Scientist: A loop tyrosine, the first of an adjacent pair, marks this site on a putative bacterial integron gene cassette protein.

The target is: MQNNDGIGLMNDTKWDELRIAMYEYPQTLMWRTKDIENGYISEWDAEWYYHFRPSLNSYKTIEWVEILIDDEQTKQEIIKILKKIHVPGEVEETIIRVYGYAKDKYVDYI

The starting antibody Fv is: VH: QVQLVQSGAEVKKPGSSVKVSCKASGGTSSKSVVSWVRQAPGQGLEWMGSILPFSQSTNYAQKFQGRVTITADESTSTAYMELSSLRSEDTAVYYCARFQKEWGDHWGQGTLVTVSS VL: DIQMTQSPSSVSASVGDRVTITCRASQGVLIFLNWYQQKPGKAPKLLIYAADKLQSGVPSRFSGSGSGTDFTLTISSLQPEDFATYYCQQNYDEPTFGQGTKVEIK

Folding the sequences together gives this model.
Amino acid sequence: MQNNDGIGLMNDTKWDELRIAMYEYPQTLMWRTKDIENGYISEWDAEWYYHFRPSLNSYKTIEWVEILIDDEQTKQEIIKILKKIHVPGEVEETIIRVYGYAKDKYVDYI
Amino acid sequence: QVQLVQSGAEVKKPGSSVKVSCKASGGTSSKSVVSWVRQAPGQGLEWMGSILPFSQSTNYAQKFQGRVTITADESTSTAYMELSSLRSEDTAVYYCARFQKEWGDHWGQGTLVTVSS
Amino acid sequence: DIQMTQSPSSVSASVGDRVTITCRASQGVLIFLNWYQQKPGKAPKLLIYAADKLQSGVPSRFSGSGSGTDFTLTISSLQPEDFATYYCQQNYDEPTFGQGTKVEIK
């Protein structure tokens, strides 16, 4: 039985670009992740730098990351950034979700 | 206008614990990460861990894992760092700091903890 | 842990001098590099984040550059209030600081 948790949609370069963009963004944005292997959804966090730690395989288990955005101007700025990186995801009213894997559905680019 | 006031200096014996408080005033945010950094006499800076009060999410330096506990009480705007199993090399000034990009960094005045027999 | 090595350990300089401090990481940290200033008996103060971003309220004579493993803090014209110890700090992984560079009056 092989791993059938879906099709990988991100590579380490795109995850690094996301970390950099969020770290550089002037406003602190909160995020949380879902684990592809066990379905665990993390608590909200504001530290974009070392929680995606390469030494702990921080990217390989990310089914998705959700970014909490409760302000329309900030949302549009983040959408522009995410389009430039070219990430797969969805835009919702207060959340932007970036997918590490396509699990049970088609995911388009933002 | 954010000010962080830490609890006073402490003298401890090896094997005991210390709990340092860090109270914020002047309008702080639960989205402001609280970090603990220490500095032994004549030495550099050492990160110990952090907490995000909004979610109570904590992260600890590997060196201190199992000995450090960081908590935050949002009702009093106070964070705490407890270090157990103290040794003489834990003698240091312990700083709290609150970081949020919108507000910059704000540091407490430091708390000297001296560990001696 | 990612080890951060600063050079030089100390600098003797005069008001008006250009001061350059370097920081080398034991492995790549992208742009996740901060610079702090600390005066004796005081808490540190953030100067630069993300390698080259000036923190609010910090004078423009401070600048940062670099990415990956090699980083530089530059003070373009040293002022009396700049005599202090400077630390680099990476937060690409578990945060670690350099050993410090003391800038002192010549």

Colleague: Every structure and outcome here is computed, and none is measured. Numbering runs sequentially along each chain. H: and L: mark the binder's heavy and light chains, and target residues have no prefix.

Scientist: L:Phe32 packs against Arg19, Ile20, Tyr23 and Tyr49. L:Tyr92 contacts Arg19 and Pro54, L:Asp93 salt-bridges Arg53, and L:Glu94 grazes it. True or false: L:Phe32Gln, L:Tyr92Gly, L:Asp93Ile and L:Glu94Leu would boost affinity.

Colleague: False; predicted affinity drops sharply, and no reliable pose emerges. Losing two rings and a salt bridge probably costs too much.

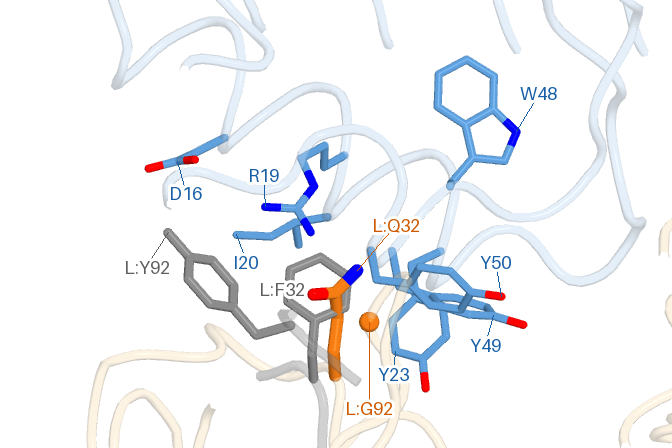
L:Phe32Gln and L:Tyr92Gly near Arg19, Tyr23 and Tyr49, with old side chains gray, new ones orange and target residues blue. Each close-up shows one of several predicted models, with close polar atoms joined by dashes; a bond that most other predictions lack is treated as absent in the text.

Scientist: H:Lys31 touches Met30, while H:Glu102 touches Gln27 and hydrogen-bonds Thr28. Does H:Lys31Arg with H:Glu102Pro retain, exceed or fall short of the starting binding?

Colleague: It exceeds it in the prediction, so both swaps stay. Arginine keeps Met30 and adds a salt bridge to Asp70, while proline only brushes Pro26. The new charge pair may outweigh the lost hydrogen bonds.

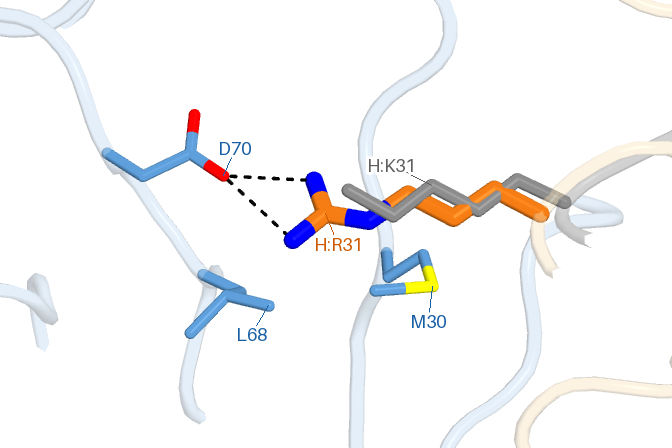
H:Lys31Arg with Met30, Leu68 and Asp70.

Scientist: H:Leu52 contacts Asp45 and Ala46, and H:Ser57 skims that loop. L:Asn91 contacts Tyr23 and Tyr49, and L:Tyr92 bonds to Arg19 and Arg53. Would H:Leu52Phe, H:Ser57Thr, L:Asn91Ile and L:Tyr92Leu be preferred?

Colleague: Yes, modelled binding improves, and all four carry forward. Phenylalanine adds Met30 and Trp44, threonine meets Glu43, and isoleucine packs against both tyrosines while bonding backbone to backbone with Tyr50. Broader packing plausibly offsets several lost hydrogen bonds.

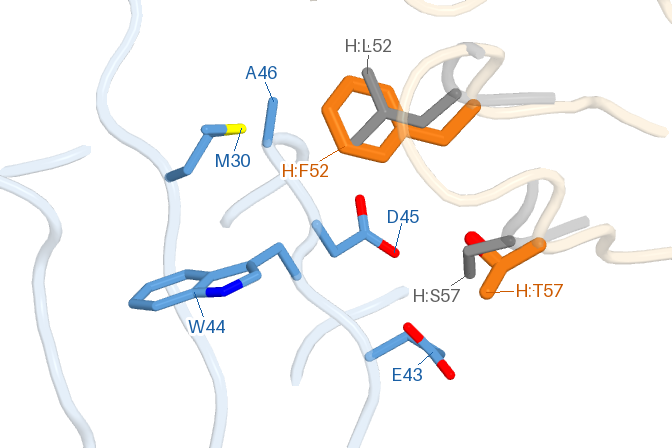
H:Leu52Phe and H:Ser57Thr with Met30, Glu43 and Trp44.

Scientist: Now L:Leu92 makes only faint contacts, and L:Asp93 touches Pro54. Do L:Leu92Phe and L:Asp93Asn, with H:Arg31Lys at the salt bridge and L:Ile91Leu at the tyrosines, bring stronger binding?

Colleague: No, predicted binding weakens. Phenylalanine engages Arg19 and Pro54, but lysine loses Asp70, and leucine keeps only Tyr49. Those losses likely dominate.

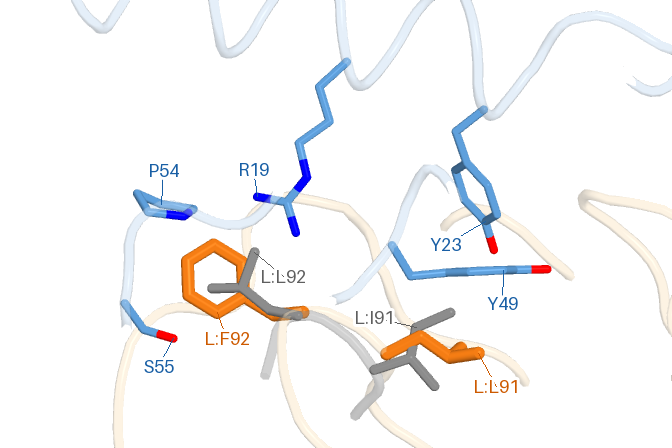
L:Leu92Phe and L:Ile91Leu with Arg19, Tyr23, Tyr49 and Pro54.

Scientist: H:Ser50 hydrogen-bonds His51, and H:Ser55 the Trp44 backbone. Is a candidate with H:Ser50Met and H:Ser55Tyr stronger or weaker?

Colleague: Much weaker, as modelled. Methionine lies against His51 and tyrosine against Met30 and Trp44, but both hydrogen bonds vanish and the pose shifts. The added bulk seems to displace neighbouring phenylalanines.

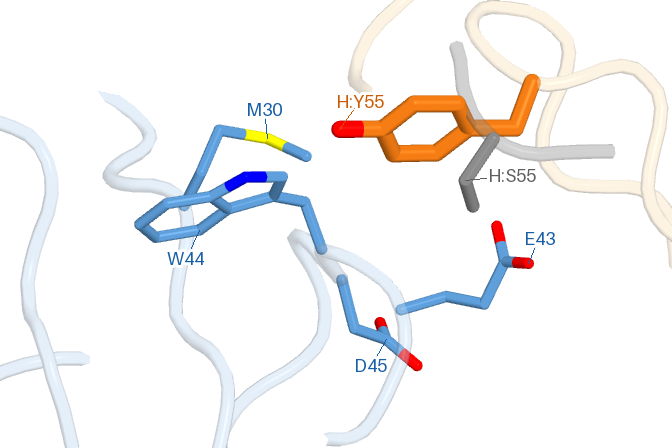
H:Ser55Tyr with Met30 and Trp44.

Scientist: H:Val33 grazes Glu47, H:Phe54 covers Met30 and Trp44, and H:Phe99 and L:Ala51 lack steady contacts. With H:Val33Ile, H:Phe54Leu, H:Phe99Leu and L:Ala51Ile, does the binder hold tighter?

Colleague: Seemingly yes, by prediction, making this the best design so far. H:Ile33 packs against Glu47, H:Leu54 keeps Met30, H:Leu99 brushes Tyr49, and L:Ile51 finds no steady partner. Elsewhere, H:Arg31 gains a hydrogen bond to Thr28, and L:Leu92 one to Arg19. The loops may settle closer, though no single swap can take credit.

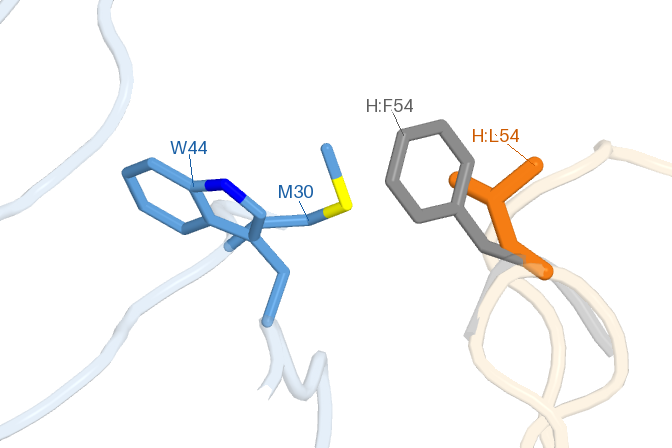
H:Phe54Leu with Met30 and Trp44.

Scientist: H:Arg31 now holds Thr28, Met30 and Asp70, and L:Asp93 touches Ser55. True or false: H:Arg31Trp with L:Asp93Phe would raise affinity.

Colleague: False; computed affinity falls steeply, with no dependable pose. Tryptophan cannot replace arginine's charge, which may be part of the cause.

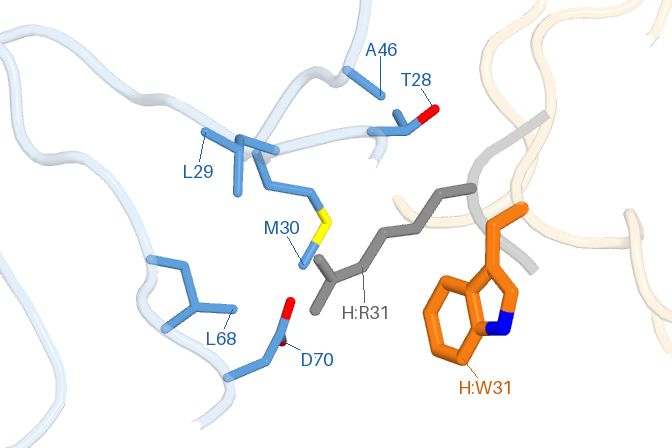
H:Arg31Trp with Thr28, Met30 and Asp70.

Scientist: Framework residue L:Tyr49 skims Tyr23, and L:Pro95 rests on Tyr50. Does L:Tyr49Lys with L:Pro95Asn match, exceed or fall short of the best design so far?

Colleague: Its predicted binding falls far short. In a different pose, lysine meets Tyr23, Tyr49 and Tyr50, and asparagine bonds to Arg53. Proline's packing and rigidity may help seat its loop.

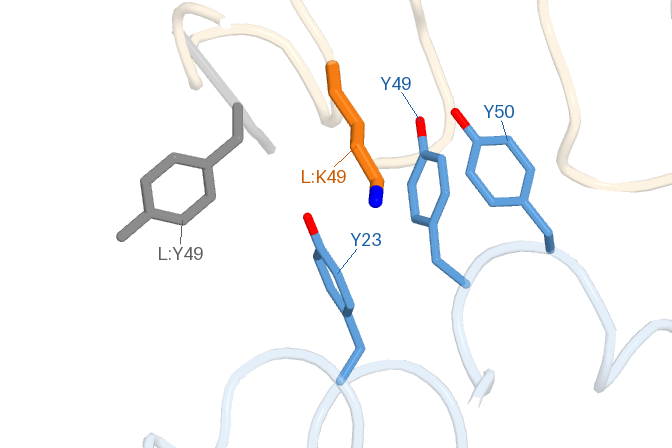
L:Tyr49Lys with the target's Tyr23, Tyr49 and Tyr50.

Scientist: H:Ser50 bonds to Tyr50 and His51, and H:Phe52 covers the Met30 and Trp44 patch. H:Leu99 grazes Tyr49, and L:Glu94 grazes Tyr50. Would H:Ser50Lys, H:Phe52Tyr, H:Leu99Glu and L:Glu94Asp be preferred?

Colleague: No, the best design so far is expected to bind far better. This candidate docks differently, with lysine on Leu56, glutamate on Tyr50 and tyrosine off the patch. New charges may suit this aromatic surface poorly.

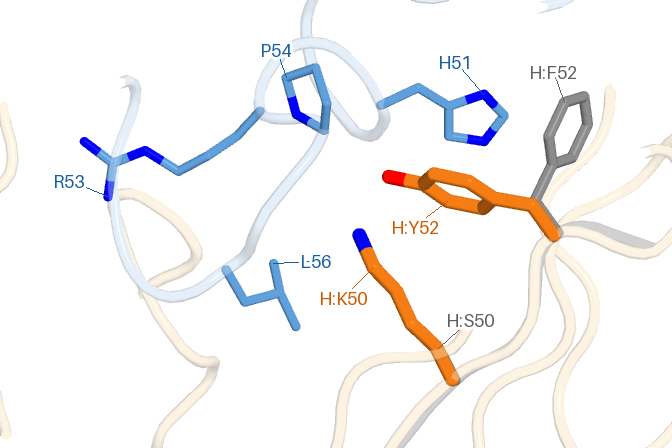
H:Phe52Tyr and H:Ser50Lys with His51 and Leu56.

Scientist: H:Thr57 lightly touches Glu43 through Asp45, as H:Lys101 does Tyr23, Pro26 and Thr28. Do H:Thr57Lys and H:Lys101Phe strengthen binding?

Colleague: No, modelled binding weakens greatly. Phenylalanine meets Glu47, Tyr49 and Tyr50, and lysine brushes Thr61, but in another pose. The faint original contacts don't explain so large a loss.

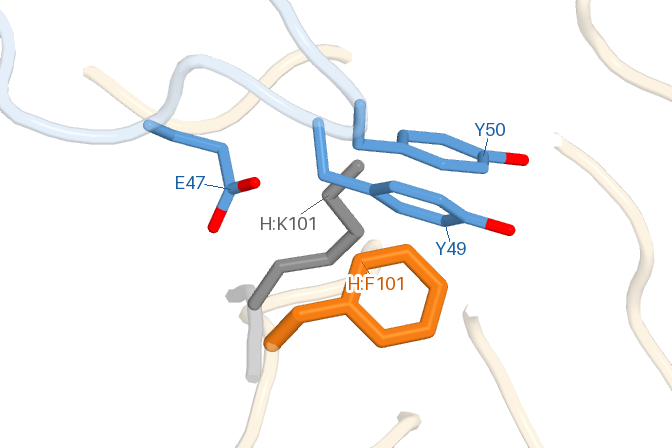
H:Lys101Phe with Glu47, Tyr49 and Tyr50.

Scientist: H:Asn59 bonds to His51, L:Leu30 touches Asp16, and H:Thr57 and L:Ile91 sit as before. Do H:Thr57Ala, H:Asn59Thr, L:Leu30Phe and L:Ile91Leu make a stronger or weaker binder?

Colleague: Far weaker in the prediction, with no trustworthy pose. Both candidates containing L:Leu91 lose ground, suggesting isoleucine's branching fits better, though neither isolates it.

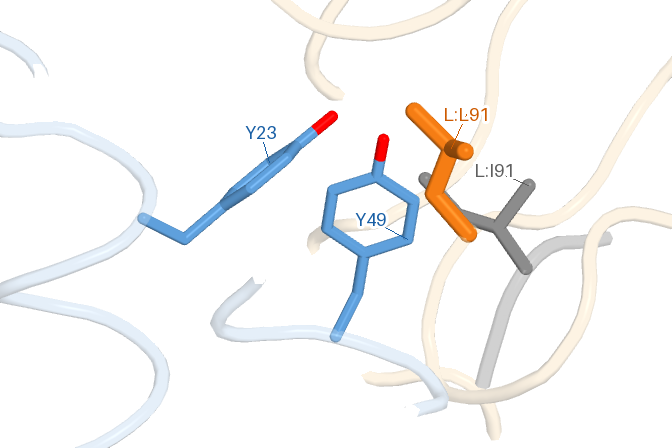
L:Ile91Leu with Tyr23 and Tyr49.

Scientist: H:Ser55 bonds to Trp44, L:Leu30 meets Asp16, L:Lys53 grazes Glu24, and L:Leu92 bonds to Arg19. Do H:Ser55Ala, L:Leu30Lys, L:Lys53Asp and L:Leu92Ile tighten the grip?

Colleague: Seemingly not; the computed grip loosens greatly, and placement is uncertain. Alanine lacks serine's hydroxyl, and aspartate may repel Glu24.

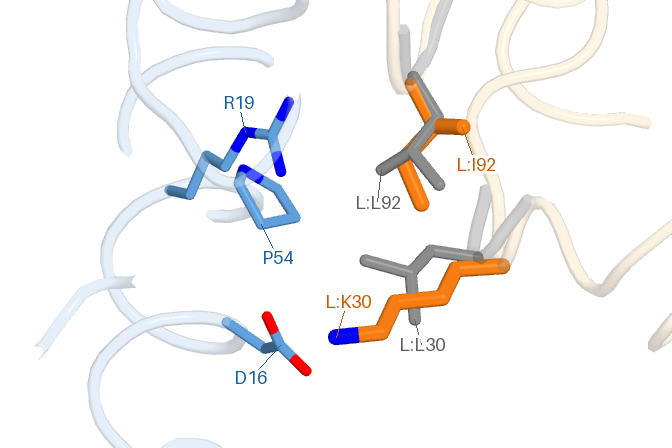
L:Leu92Ile and L:Leu30Lys with Asp16, Arg19 and Pro54.

Scientist: H:Ser35 brushes Tyr50, and L:Leu92 holds Arg19 through its own backbone. True or false: H:Ser35Thr with L:Leu92Ala would boost affinity.

Colleague: False; predicted affinity stays about level, and neither swap is kept. Threonine has no steady contact, while alanine preserves the backbone bond, so leucine's bulk appears dispensable.

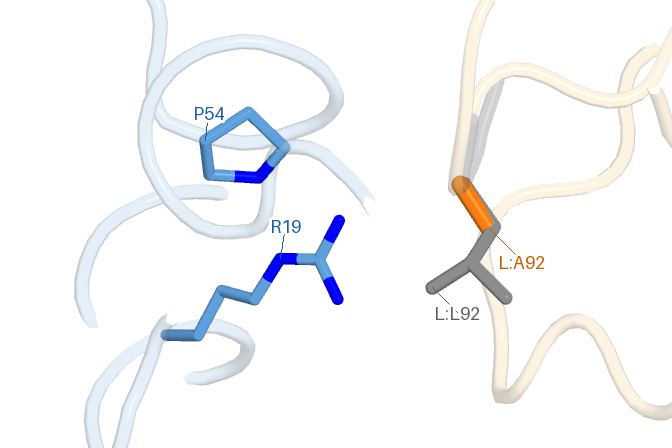
L:Leu92Ala with Arg19 and Pro54.

Scientist: H:Ser55 and H:Asn59 hydrogen-bond Trp44 and His51, respectively. Does H:Ser55Gly with H:Asn59Leu retain, exceed or fall short of current binding?

Colleague: It falls far short, as modelled. Neither replacement keeps steady contact, and L:Ile91 loses its bond to Tyr50. These polar side chains probably help position the binder.

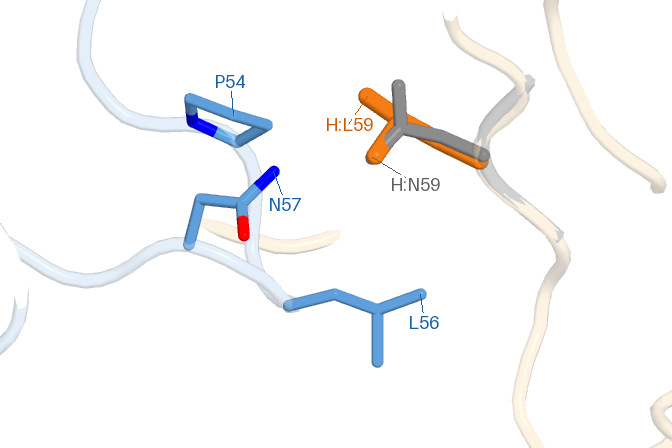
H:Asn59Leu with Pro54, Leu56 and Asn57.

Scientist: H:Phe52 covers its patch, while L:Leu30, L:Ile31 and L:Phe32 line the helix from Asp16 to Glu24. Do H:Phe52Ser, L:Leu30Ile, L:Ile31Gln and L:Phe32Tyr bring stronger binding?

Colleague: No, predicted binding weakens drastically, leaving no convincing pose. More polar side chains likely undermine packing on both surfaces.

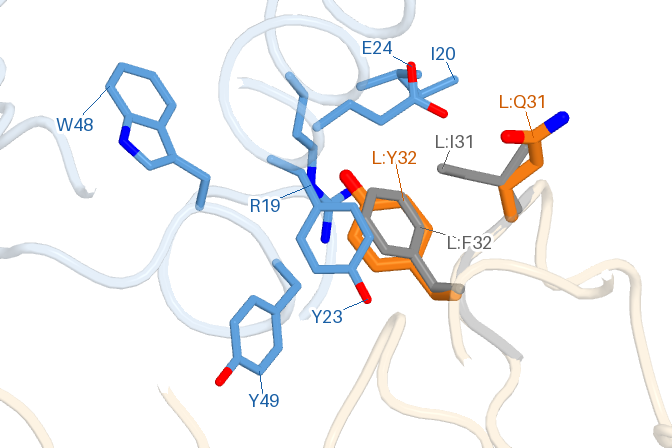
L:Phe32Tyr and L:Ile31Gln with Ile20, Tyr23 and Glu24.

Scientist: H:Phe52Met and L:Phe32Leu replace the rings against Trp44 and Tyr23, respectively, with other nonpolar groups. Stronger or weaker?

Colleague: Much weaker by computation, again without a settled pose. Hydrophobicity alone seems insufficient, and at least one position probably needs a broad, flat ring.

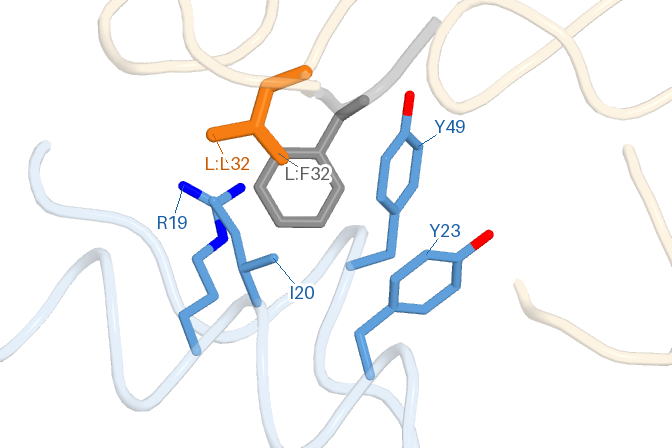
L:Phe32Leu with Arg19, Ile20, Tyr23 and Tyr49.

Scientist: Which design is best overall?

Colleague: The sixth candidate, which also carries the swaps of the second and third. It is predicted to bind far better than the start, with a confidently modelled interface.

Its sequence is: VH: QVQLVQSGAEVKKPGSSVKVSCKASGGTSSRSIVSWVRQAPGQGLEWMGSIFPLSQTTNYAQKFQGRVTITADESTSTAYMELSSLRSEDTAVYYCARLQKPWGDHWGQGTLVTVSS VL: DIQMTQSPSSVSASVGDRVTITCRASQGVLIFLNWYQQKPGKAPKLLIYAIDKLQSGVPSRFSGSGSGTDFTLTISSLQPEDFATYYCQQILDEPTFGQGTKVEIK

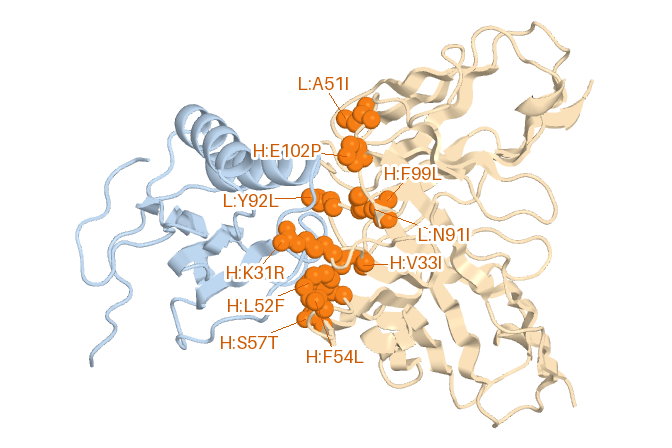
The final complex, with the target pale blue, the binder pale orange and side chains that differ from the start as orange spheres.

Scientist: What does this target want from a binder?

Colleague: The predictions favor two packed surfaces. H:Phe52 covers Met30 and Trp44, with H:Leu54 beside it and H:Ile33 on Glu47. L:Ile31, L:Phe32 and L:Ile91 gather around Ile20, Tyr23 and Tyr49, while H:Trp47 and L:Pro95 hold Tyr50.

They also favor H:Arg31 reaching Asp70, and small hydrogen-bonding side chains at H:Ser50, H:Ser55 and H:Asn59. L:Leu92 works through its backbone and tolerates alanine.

They disfavor replacing those two phenylalanines, crowding or stripping the small polar positions, and adding charges beside the tyrosines. Since the swaps come in groups, each single-position preference remains an inference.